**Biochemist:** The target is a Pseudomonas 4'-phosphopantetheinyl transferase superfamily protein: MKKEVQQLYKTIRVDDVTTLLIENIDPALDIESLEFRAQARGHDSEQLGSKRKTEHFAAREALSKLLKTIGRDKNLSYSWPSRTAPPRFDDLSMSVGHSDNLVIAGLTKGKNRLMGVDIEKELSPELAEFVKTRVLTVNDVWDEHTNREAFLTTVFSYKESFFKAVSSLLNFTHLRLDICSVVQLDENHFRLASLLDSIEVVIHGNGVLADDYIYTWVIVRAKDETR

The starting nanobody is: QVQLVESGGGVVQAGGSLRLSCAASGSTSSIVVMAWYRQAPGNVRRLVAAIFVRSGRTNYEDSVRGRFTISRDNAENTVSLQMNSLKPEDTAIYYCNVISRIGEYPDARDSWGQGTQVTVSS

Co-folded model of the target and the binder:
Amino acid sequence: MKKEVQQLYKTIRVDDVTTLLIENIDPALDIESLEFRAQARGHDSEQLGSKRKTEHFAAREALSKLLKTIGRDKNLSYSWPSRTAPPRFDDLSMSVGHSDNLVIAGLTKGKNRLMGVDIEKELSPELAEFVKTRVLTVNDVWDEHTNREAFLTTVFSYKESFFKAVSSLLNFTHLRLDICSVVQLDENHFRLASLLDSIEVVIHGNGVLADDYIYTWVIVRAKDETR
Amino acid sequence: QVQLVESGGGVVQAGGSLRLSCAASGSTSSIVVMAWYRQAPGNVRRLVAAIFVRSGRTNYEDSVRGRFTISRDNAENTVSLQMNSLKPEDTAIYYCNVISRIGEYPDARDSWGQGTQVTVSS
């Protein structure tokens, strides 16, 4: 028996050019119709399994809502480099993520602005202990008097968002956990910094949703070689 | 805005000591963390030590624990790194870092020094 869908819809305006959307995946989402329209615009999704198609098209719908607010919904018609990586344009960067039945989408306008977003279920104490050494590096600092599970989840989410933001600029073959530094300043505030000389963090943020979901967003830019 | 002035780098033989110093000026009342990072050639910058201004809590990279001491002088907003029992592996450019809380939304600003070279010869 399926419970009634909780109607989460949260828009976060980061600045004049940057917006996030977090929402539930609509169980009534017409995947077949959405896939048909995307295929007519040249998008290939036939290699995805049913669950992955649902996640992909929920992310596309969330981005479509954001793109419509700025008159750029045609930018979704381009083929995506991968299931979870929307295309990048000179003046527009987009990012998506999902966790369980939630999707996060974000966009930022402007040249040399690259975005990553992520959403994660807060780790259980047992899982947190198991993954601690796989997530933390020497560059990550926290106050032992705070919730360890929330801290570890937030660090992981920031590292995912940072990686998504830089991946199109750099030829990393896999996720690197040692290219940024996360410092917990207090219970709800964190500092993210790039450890890469060629990259600087423009702005970032994090938050918590009901049912212990944590989300992050990161905007980076490439430093000019002459500067 | 916070301006940082680093001093104390140089060349030293293995087993020796150096003391790095970093003075912060400008909008220093919002500083919450002071730290030292280092970068060896071909590597990314890595945290060496950090100190939380309010609590005085310190954190160290494992390889320097017991040899390096970070300390802070409240009156002058100066952070120092005492480096004892230096090893060739400690050779790097050392950067002072300050984190300030700015505004309401989780807005933190980093300030970085220009870096000071530490070279430990065998």
């Amino acid at each position: 028996m399926k419970k009634e869908v909780q109607q989460l819809y949260k828009t976060i305006r980061v600045d004049d050019v940057t917006t996030l959307l977090i929402e539930n995946i609509d169980p009534a989402l017409d995947i077949e119709s959405l896939e048909f329209r995307a295929q007519a615009r040249g998008h290939d999704s036939e290699q995805l399994g049913s669950k992955r198609k649902t996640e992909h098209f929920a992310a596309r719908e969330a981005l479509s809502k954001l793109l419509k607010t700025i008159g750029r919904d045609k930018n979704l018609s381009y083929s995506w480099p991968s299931r979870t990586a929307p295309p990048r344009f000179d003046d527009l960067s987009m990012s998506v993520g999902h966790s369980d039945n939630l999707v996060i989408a974000g966009l930022t306008k402007g040249k040399n602005r690259l975005m990553g977003v992520d959403i994660e279920k807060e780790l259980s104490p047992e899982l947190a202990e198991f993954v601690k050494t796989r997530v933390l590096t020497v560059n990550d600092v926290w106050d032992e008097h705070t919730n360890r599970e929330a801290f570890l989840t937030t660090v992981f989410s920031y590292k995912e968002s940072f990686f998504k933001a830089v991946s199109s600029l750099l030829n990393f073959t896999h996720l690197r956990l040692d290219i940024c530094s996360v410092v917990q300043l207090d219970e709800n505030h964190f500092r993210l910094a790039s450890l890469l000389d060629s990259i600087e963090v423009v702005i970032h943020g994090n938050g918590v949703l009901a049912d212990d979901y944590i989300y992050t967003w990161v905007i980076v830019r490439a430093k000019d070689e002459t500067r | 805005q916070v301006q940082l002035v680093e001093s104390g780098g140089g060349v030293v033989q293995a087993g020796g000591s150096l003391r790095l110093s970093c003075a912060a000026s400008g909008s220093t009342s919002s500083i919450v963390v002071m730290a030292w990072y280092r970068q060896a050639p071909g590597n990314v910058r890595r945290l060496v030590a950090a100190i939380f201004v309010r609590s005085g809590r310190t954190n160290y990279e494992d390889s320097v624990r017991g040899r390096f001491t970070i300390s802070r002088d409240n009156a002058e907003n100066t952070v120092s790194l005492q480096m004892n029992s230096l090893k060739p592996e400690d050779t790097a450019i050392y950067y002072c870092n300050v984190i300030s809380r700015i505004g309401e939304y989780p807005d933190a600003r980093d300030s970085w020094g220009q870096g000071t070279q530490v070279t430990v010869s065998s």

**Structural biologist:** All structures and binding changes here are computed predictions, not lab measurements.

**Biochemist:** The first trial is N59W in the binder's CDR2, numbering sequentially along each chain. If built, would it bind better than the start?

**Structural biologist:** Probably not; it is predicted to fall far short. N59 rests against target V141, whereas the tryptophan variant has no reliable pose, perhaps because the ring is too bulky. The start remains the working design.

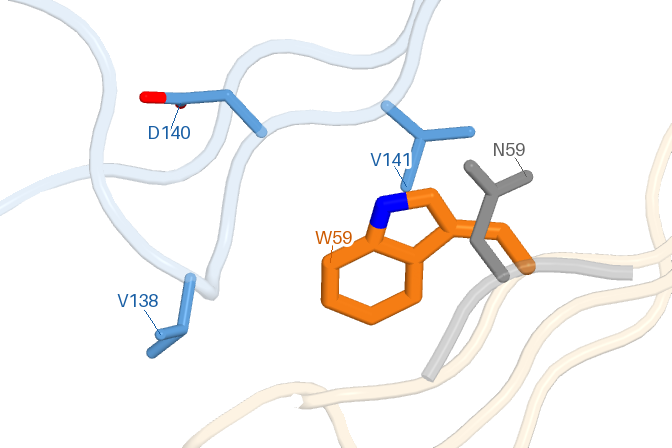
N59W near target V138, D140 and V141, with the old side chain gray, the new one orange and target residues blue. Throughout, dashed lines are the polar contacts of just the one model drawn; the description keeps to bonds found in a majority of the models.

**Biochemist:** Does Y105G, in CDR3, weaken or strengthen binding?

**Structural biologist:** It strengthens predicted binding and is kept. Tyrosine lies against target W217, while glycine only grazes target H189. The aromatic contact seems dispensable, and removing the ring may let the loop settle differently.

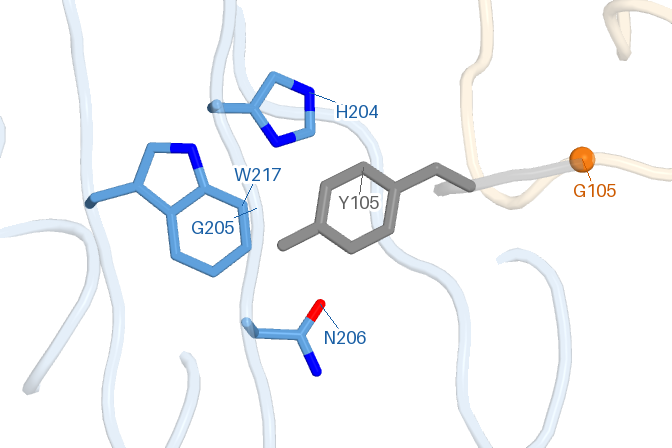
Y105G with target H204, G205, N206 and W217.

**Biochemist:** Does D110E, also in CDR3, disrupt association?

**Structural biologist:** Yes, severely in the prediction, so it is dropped. D110 sits against target R191 and forms a salt bridge with it. Glutamate keeps the charge, yet no dependable pose emerges. Its extra methylene may misplace the carboxylate.

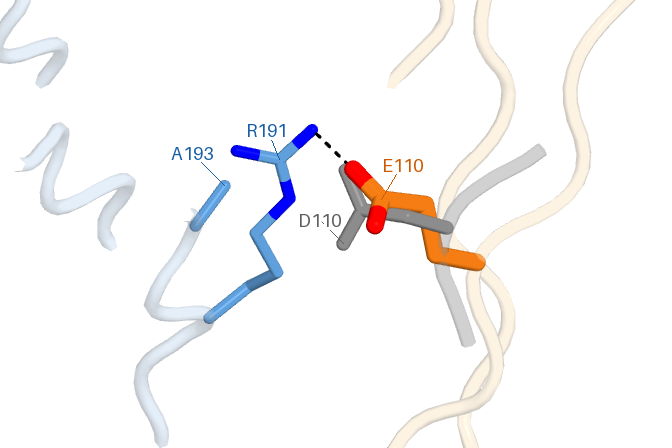
D110E beside target R191 and A193.

**Biochemist:** Would S55R in CDR2 plus P106G in CDR3 beat the working design?

**Structural biologist:** Most likely, yes; predicted binding improves, and both carry forward. Neither residue at 55 makes a consistent target contact here. Glycine gives up most of proline's packing against target H189, while binder A108 gains contact with target R191. Loop flexibility might help, but neither mutation can be credited alone.

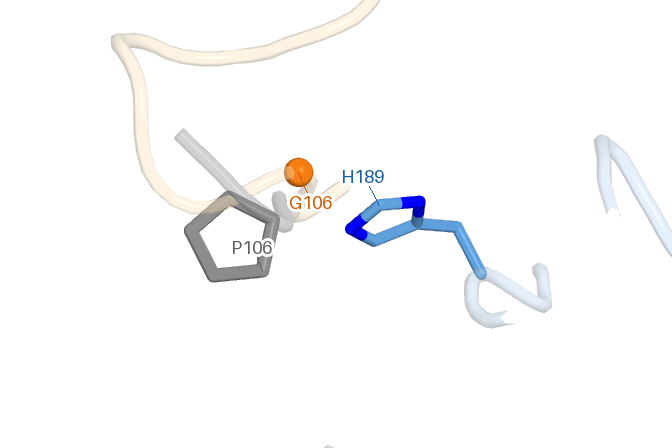
P106G beside target H189.

**Biochemist:** Is binding weaker or stronger with V32A in CDR1?

**Structural biologist:** Much weaker, as modelled, so valine stays. Both side chains merely brush target L185. Binder R101 gains a hydrogen bond to that residue's backbone, and binder Y37 loses its packing on target L195. The local contacts don't explain so large a drop.

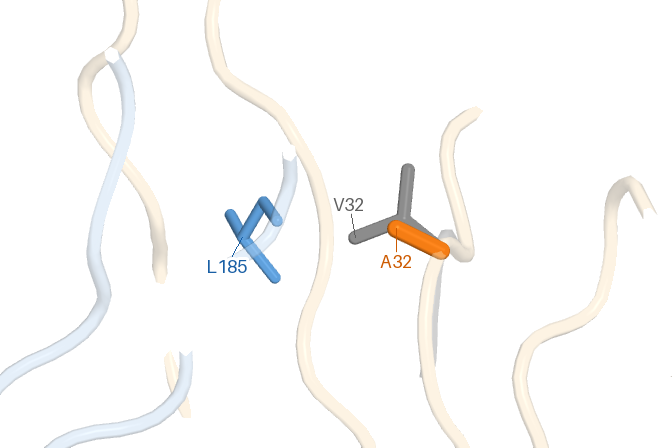
V32A near target L185.

**Biochemist:** Does D110L interfere with association?

**Structural biologist:** Yes, the predicted loss is large, and aspartate stays. Leucine cannot form the salt bridge to target R191, and the binder has no convincing placement. With glutamate also faring badly, both charge and reach seem to matter.

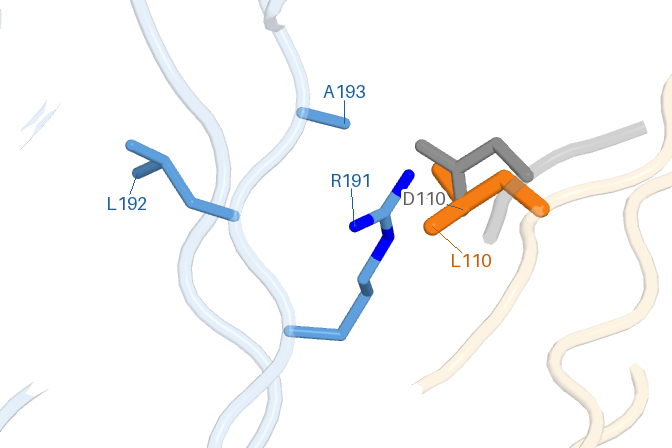
D110L with target R191, L192 and A193.

**Biochemist:** If I99K and G106H were built into CDR3, would they outdo the working design?

**Structural biologist:** Probably not; computed binding falls, and neither is kept. I99 packs against target V183, L185 and R191. Lysine retains V183 but brings positive charge close to R191, which probably repels it. Histidine adds packing with target H189, H204 and G205 and a hydrogen bond to the F190 backbone. However, the pose shifts, and binder Y37 loses its hydrogen bonds to target S181 and R191. The two mutations' effects can't be separated.

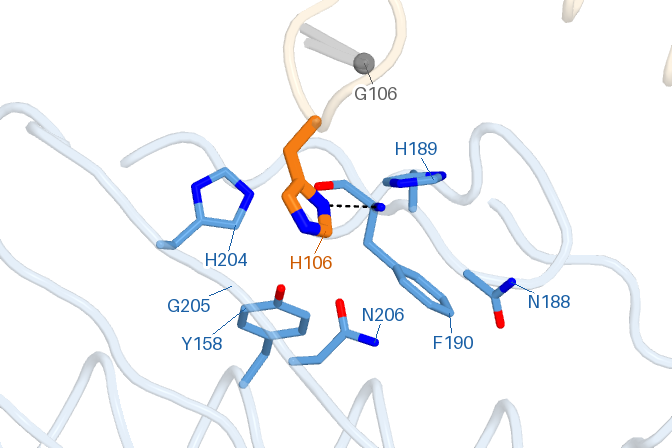
G106H near target H189, F190, H204 and G205, with the old binder laid onto the new pose.

**Biochemist:** Does N59F with I99E weaken or strengthen binding?

**Structural biologist:** It greatly weakens predicted binding, so both are discarded. N59 contacts target V141 and I99 contacts target V183, L185 and R191, but the variant has no trustworthy pose. Crowding at 59, or a charge beside hydrophobic residues at 99, could be responsible.

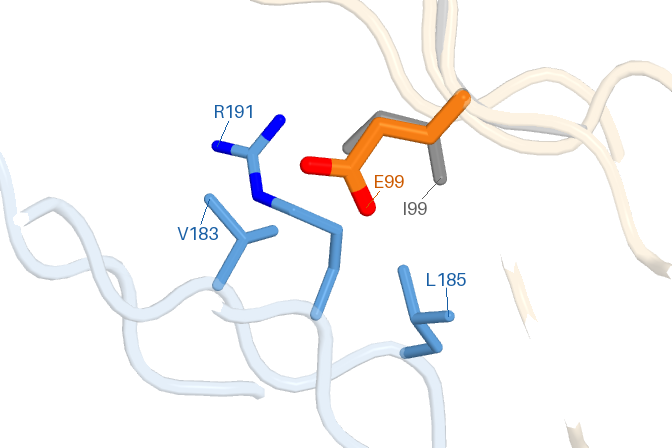
I99E with target V183, L185 and R191, the variant laid onto the earlier design's pose.

**Biochemist:** Does R57T in CDR2 disrupt association?

**Structural biologist:** Yes, modelled association is weaker, so arginine stays. In the working design it only skims target E144, and threonine lightly touches target D143, E144 and H145. Losing positive charge near this acidic loop may outweigh the packing gained elsewhere.

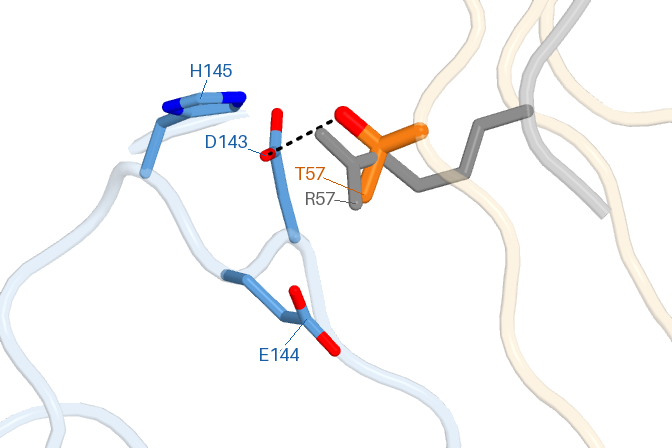
R57T beside target D143, E144 and H145.

**Biochemist:** Would V33F in CDR1 bind better than the working design?

**Structural biologist:** Most likely, yes; the prediction improves, and it is adopted. Valine hardly reaches target L185, whereas phenylalanine packs against target V141 and V183. Binder F52 also gains contact with target W142. The larger side chain plausibly covers more of this hydrophobic strand surface.

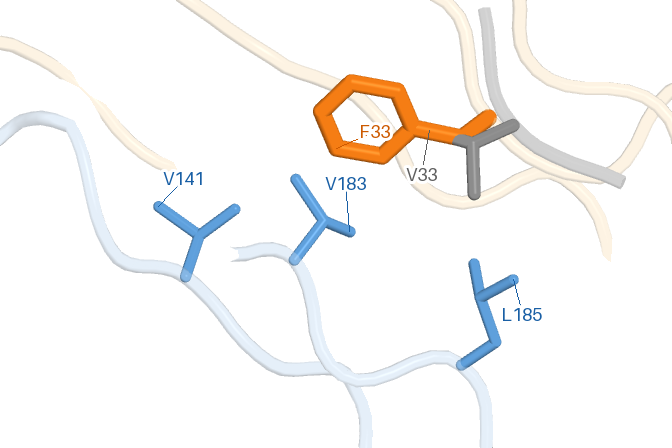
V33F with target V141, V183 and L185.

**Biochemist:** Which way does F52S, in CDR2, move binding?

**Structural biologist:** It is predicted to weaken it sharply, so F52 remains. The ring spans target V141, W142, D143 and V183, while serine holds no lasting contact. A small polar residue probably leaves that patch uncovered.

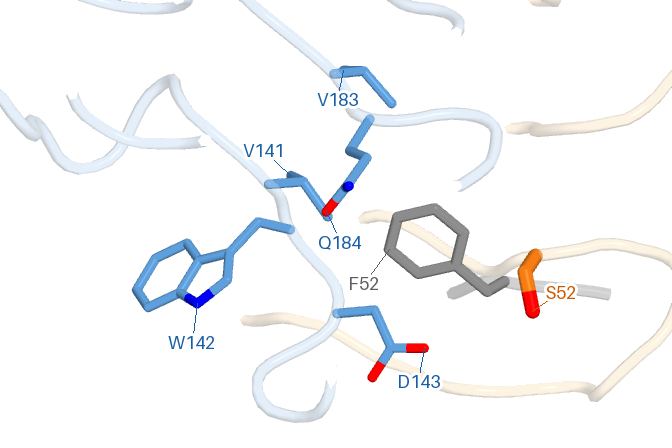
F52S with target V141, W142, D143 and V183.

**Biochemist:** Does F33L disturb association?

**Structural biologist:** Yes, computed binding drops, and F33 stays. Leucine loses target V141 and only brushes V183, and binder F52 loses target W142. Hydrophobicity alone seems insufficient without the ring's reach and flat face.

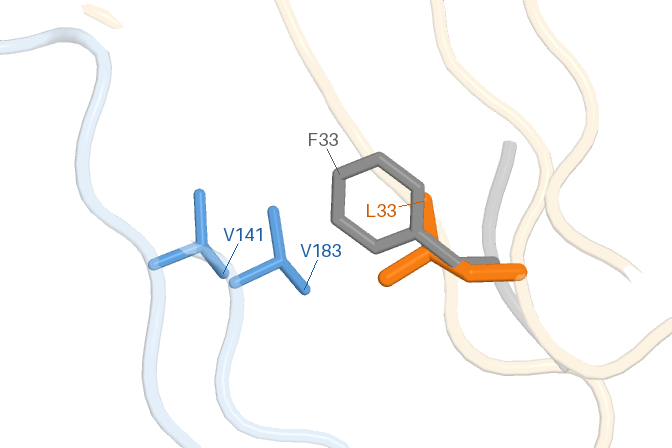
F33L beside target V141 and V183.

**Biochemist:** Would a variant with N59T and G105Q beat the working design?

**Structural biologist:** Probably not; it is expected to bind less well, and is set aside. Threonine still contacts target V141, and glutamine preserves the backbone hydrogen bond that binder G105 now makes to target H189. Binder R101 gains a hydrogen bond to H189, but binder F52 loses target W142. The contacts don't single out either mutation.

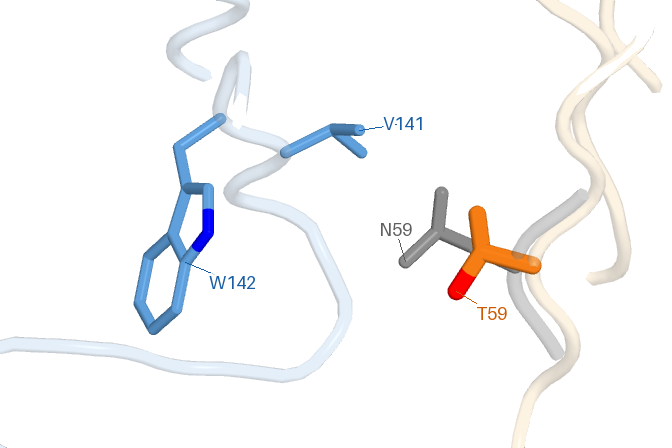
N59T near target V141 and W142.

**Biochemist:** Does G105R weaken or strengthen binding?

**Structural biologist:** Neither; predicted binding is about level, so glycine stays. The hydrogen bond to target H189 persists. It uses the binder's backbone, which may explain why such a different side chain is tolerated.

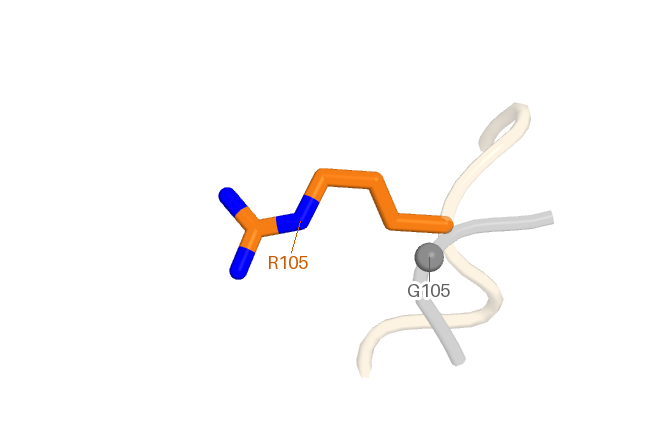
G105R, with no target residue close enough to be drawn.

**Biochemist:** Do V32I and R55S together disrupt association?

**Structural biologist:** No, modelled association is essentially unaffected, and the working design stands. Isoleucine turns a glancing contact with target L185 into packing. Serine trades the salt bridge that R55 now makes with target E144 for a hydrogen bond to target D143. The mutations may each be neutral, or may cancel out.

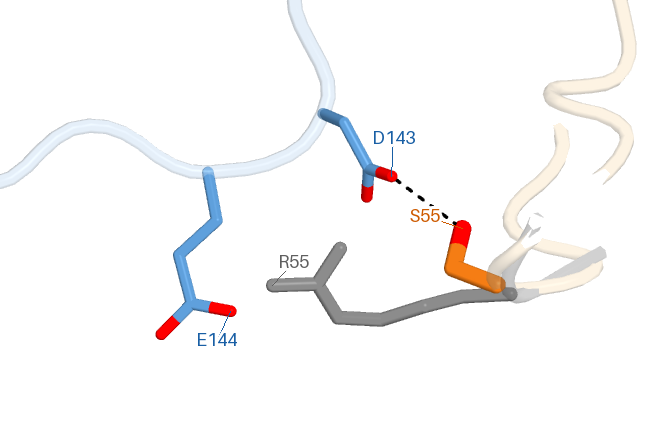
R55S beside target D143 and E144.

**Biochemist:** If F33Y and F52V were combined, would they bind better?

**Structural biologist:** Probably not; the pair is predicted to fall far short and is dropped. Tyrosine keeps the packing on target V141 and V183, but valine retains only a faint touch on V141. Given F52S, I suspect the lost ring at 52, though tyrosine's effect isn't isolated.

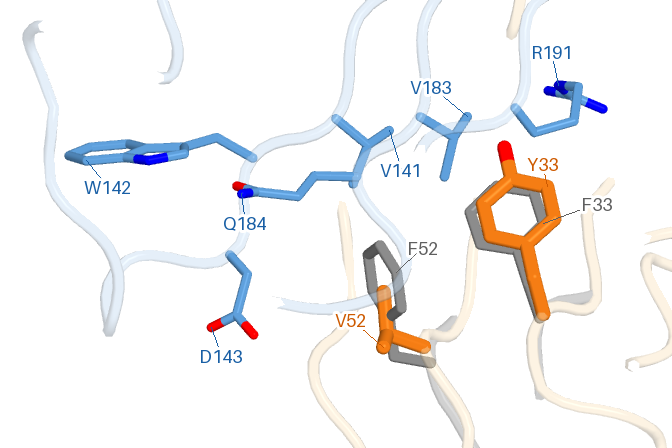
F52V and F33Y with target V141, W142, D143 and V183.

**Biochemist:** Does F52W weaken or strengthen binding?

**Structural biologist:** It weakens predicted binding greatly, so phenylalanine stays. Tryptophan keeps target V141, W142 and D143, swaps V183 for L185, and hydrogen-bonds to the Q184 backbone. But the pose shifts, and binder Y37 loses its hydrogen bonds to target S181 and R191. The bigger ring seems to gain local contacts at the framework's expense.

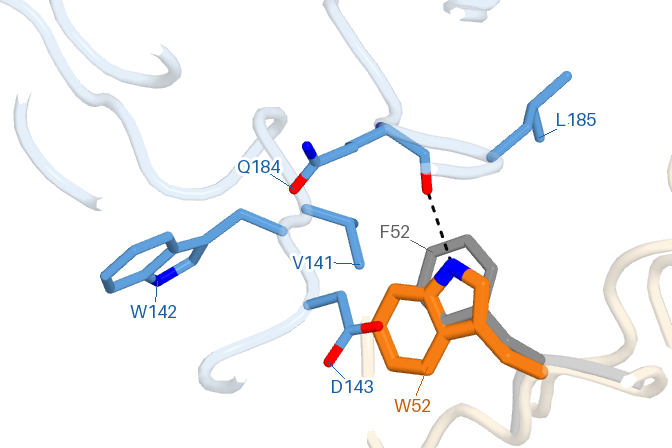
F52W with target V141, W142, D143, Q184 and L185, the old binder laid onto the new pose.

**Biochemist:** Which design is best overall?

**Structural biologist:** The one carrying V33F, S55R, Y105G and P106G. It has a confidently modelled interface and is predicted to bind far better than the start: QVQLVESGGGVVQAGGSLRLSCAASGSTSSIVFMAWYRQAPGNVRRLVAAIFVRRGRTNYEDSVRGRFTISRDNAENTVSLQMNSLKPEDTAIYYCNVISRIGEGGDARDSWGQGTQVTVSS

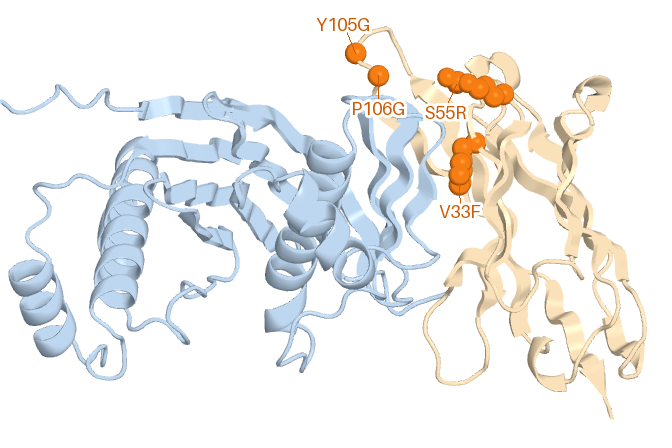
The whole final complex, target pale blue and binder pale orange, with side chains that differ from the start as orange spheres.

**Biochemist:** What does this target want from a binder?

**Structural biologist:** The predictions favor hydrophobic cover over target V141, V183 and L185, supplied by phenylalanines at binder positions 33 and 52 and isoleucine at 99. They also favor aspartate at 110 against target R191, arginine at 57 near the acidic D143 and E144, and keeping asparagine at 59. Position 105 bonds through its backbone and accepts glycine or arginine.

The modelled framework contributes too, although no trial mutates it: binder Y37 hydrogen-bonds to target S181 and R191, and binder Q39 and R45 engage target D197.

The predictions argue against serine or tryptophan at 52, leucine at 33, alanine at 32, tryptophan at 59, and glutamate or leucine at 110. Charge at 99 also looks unfavorable, though only paired mutations show it. Be wary of extra contacts that come with a shifted pose and cost Y37 its hydrogen bonds.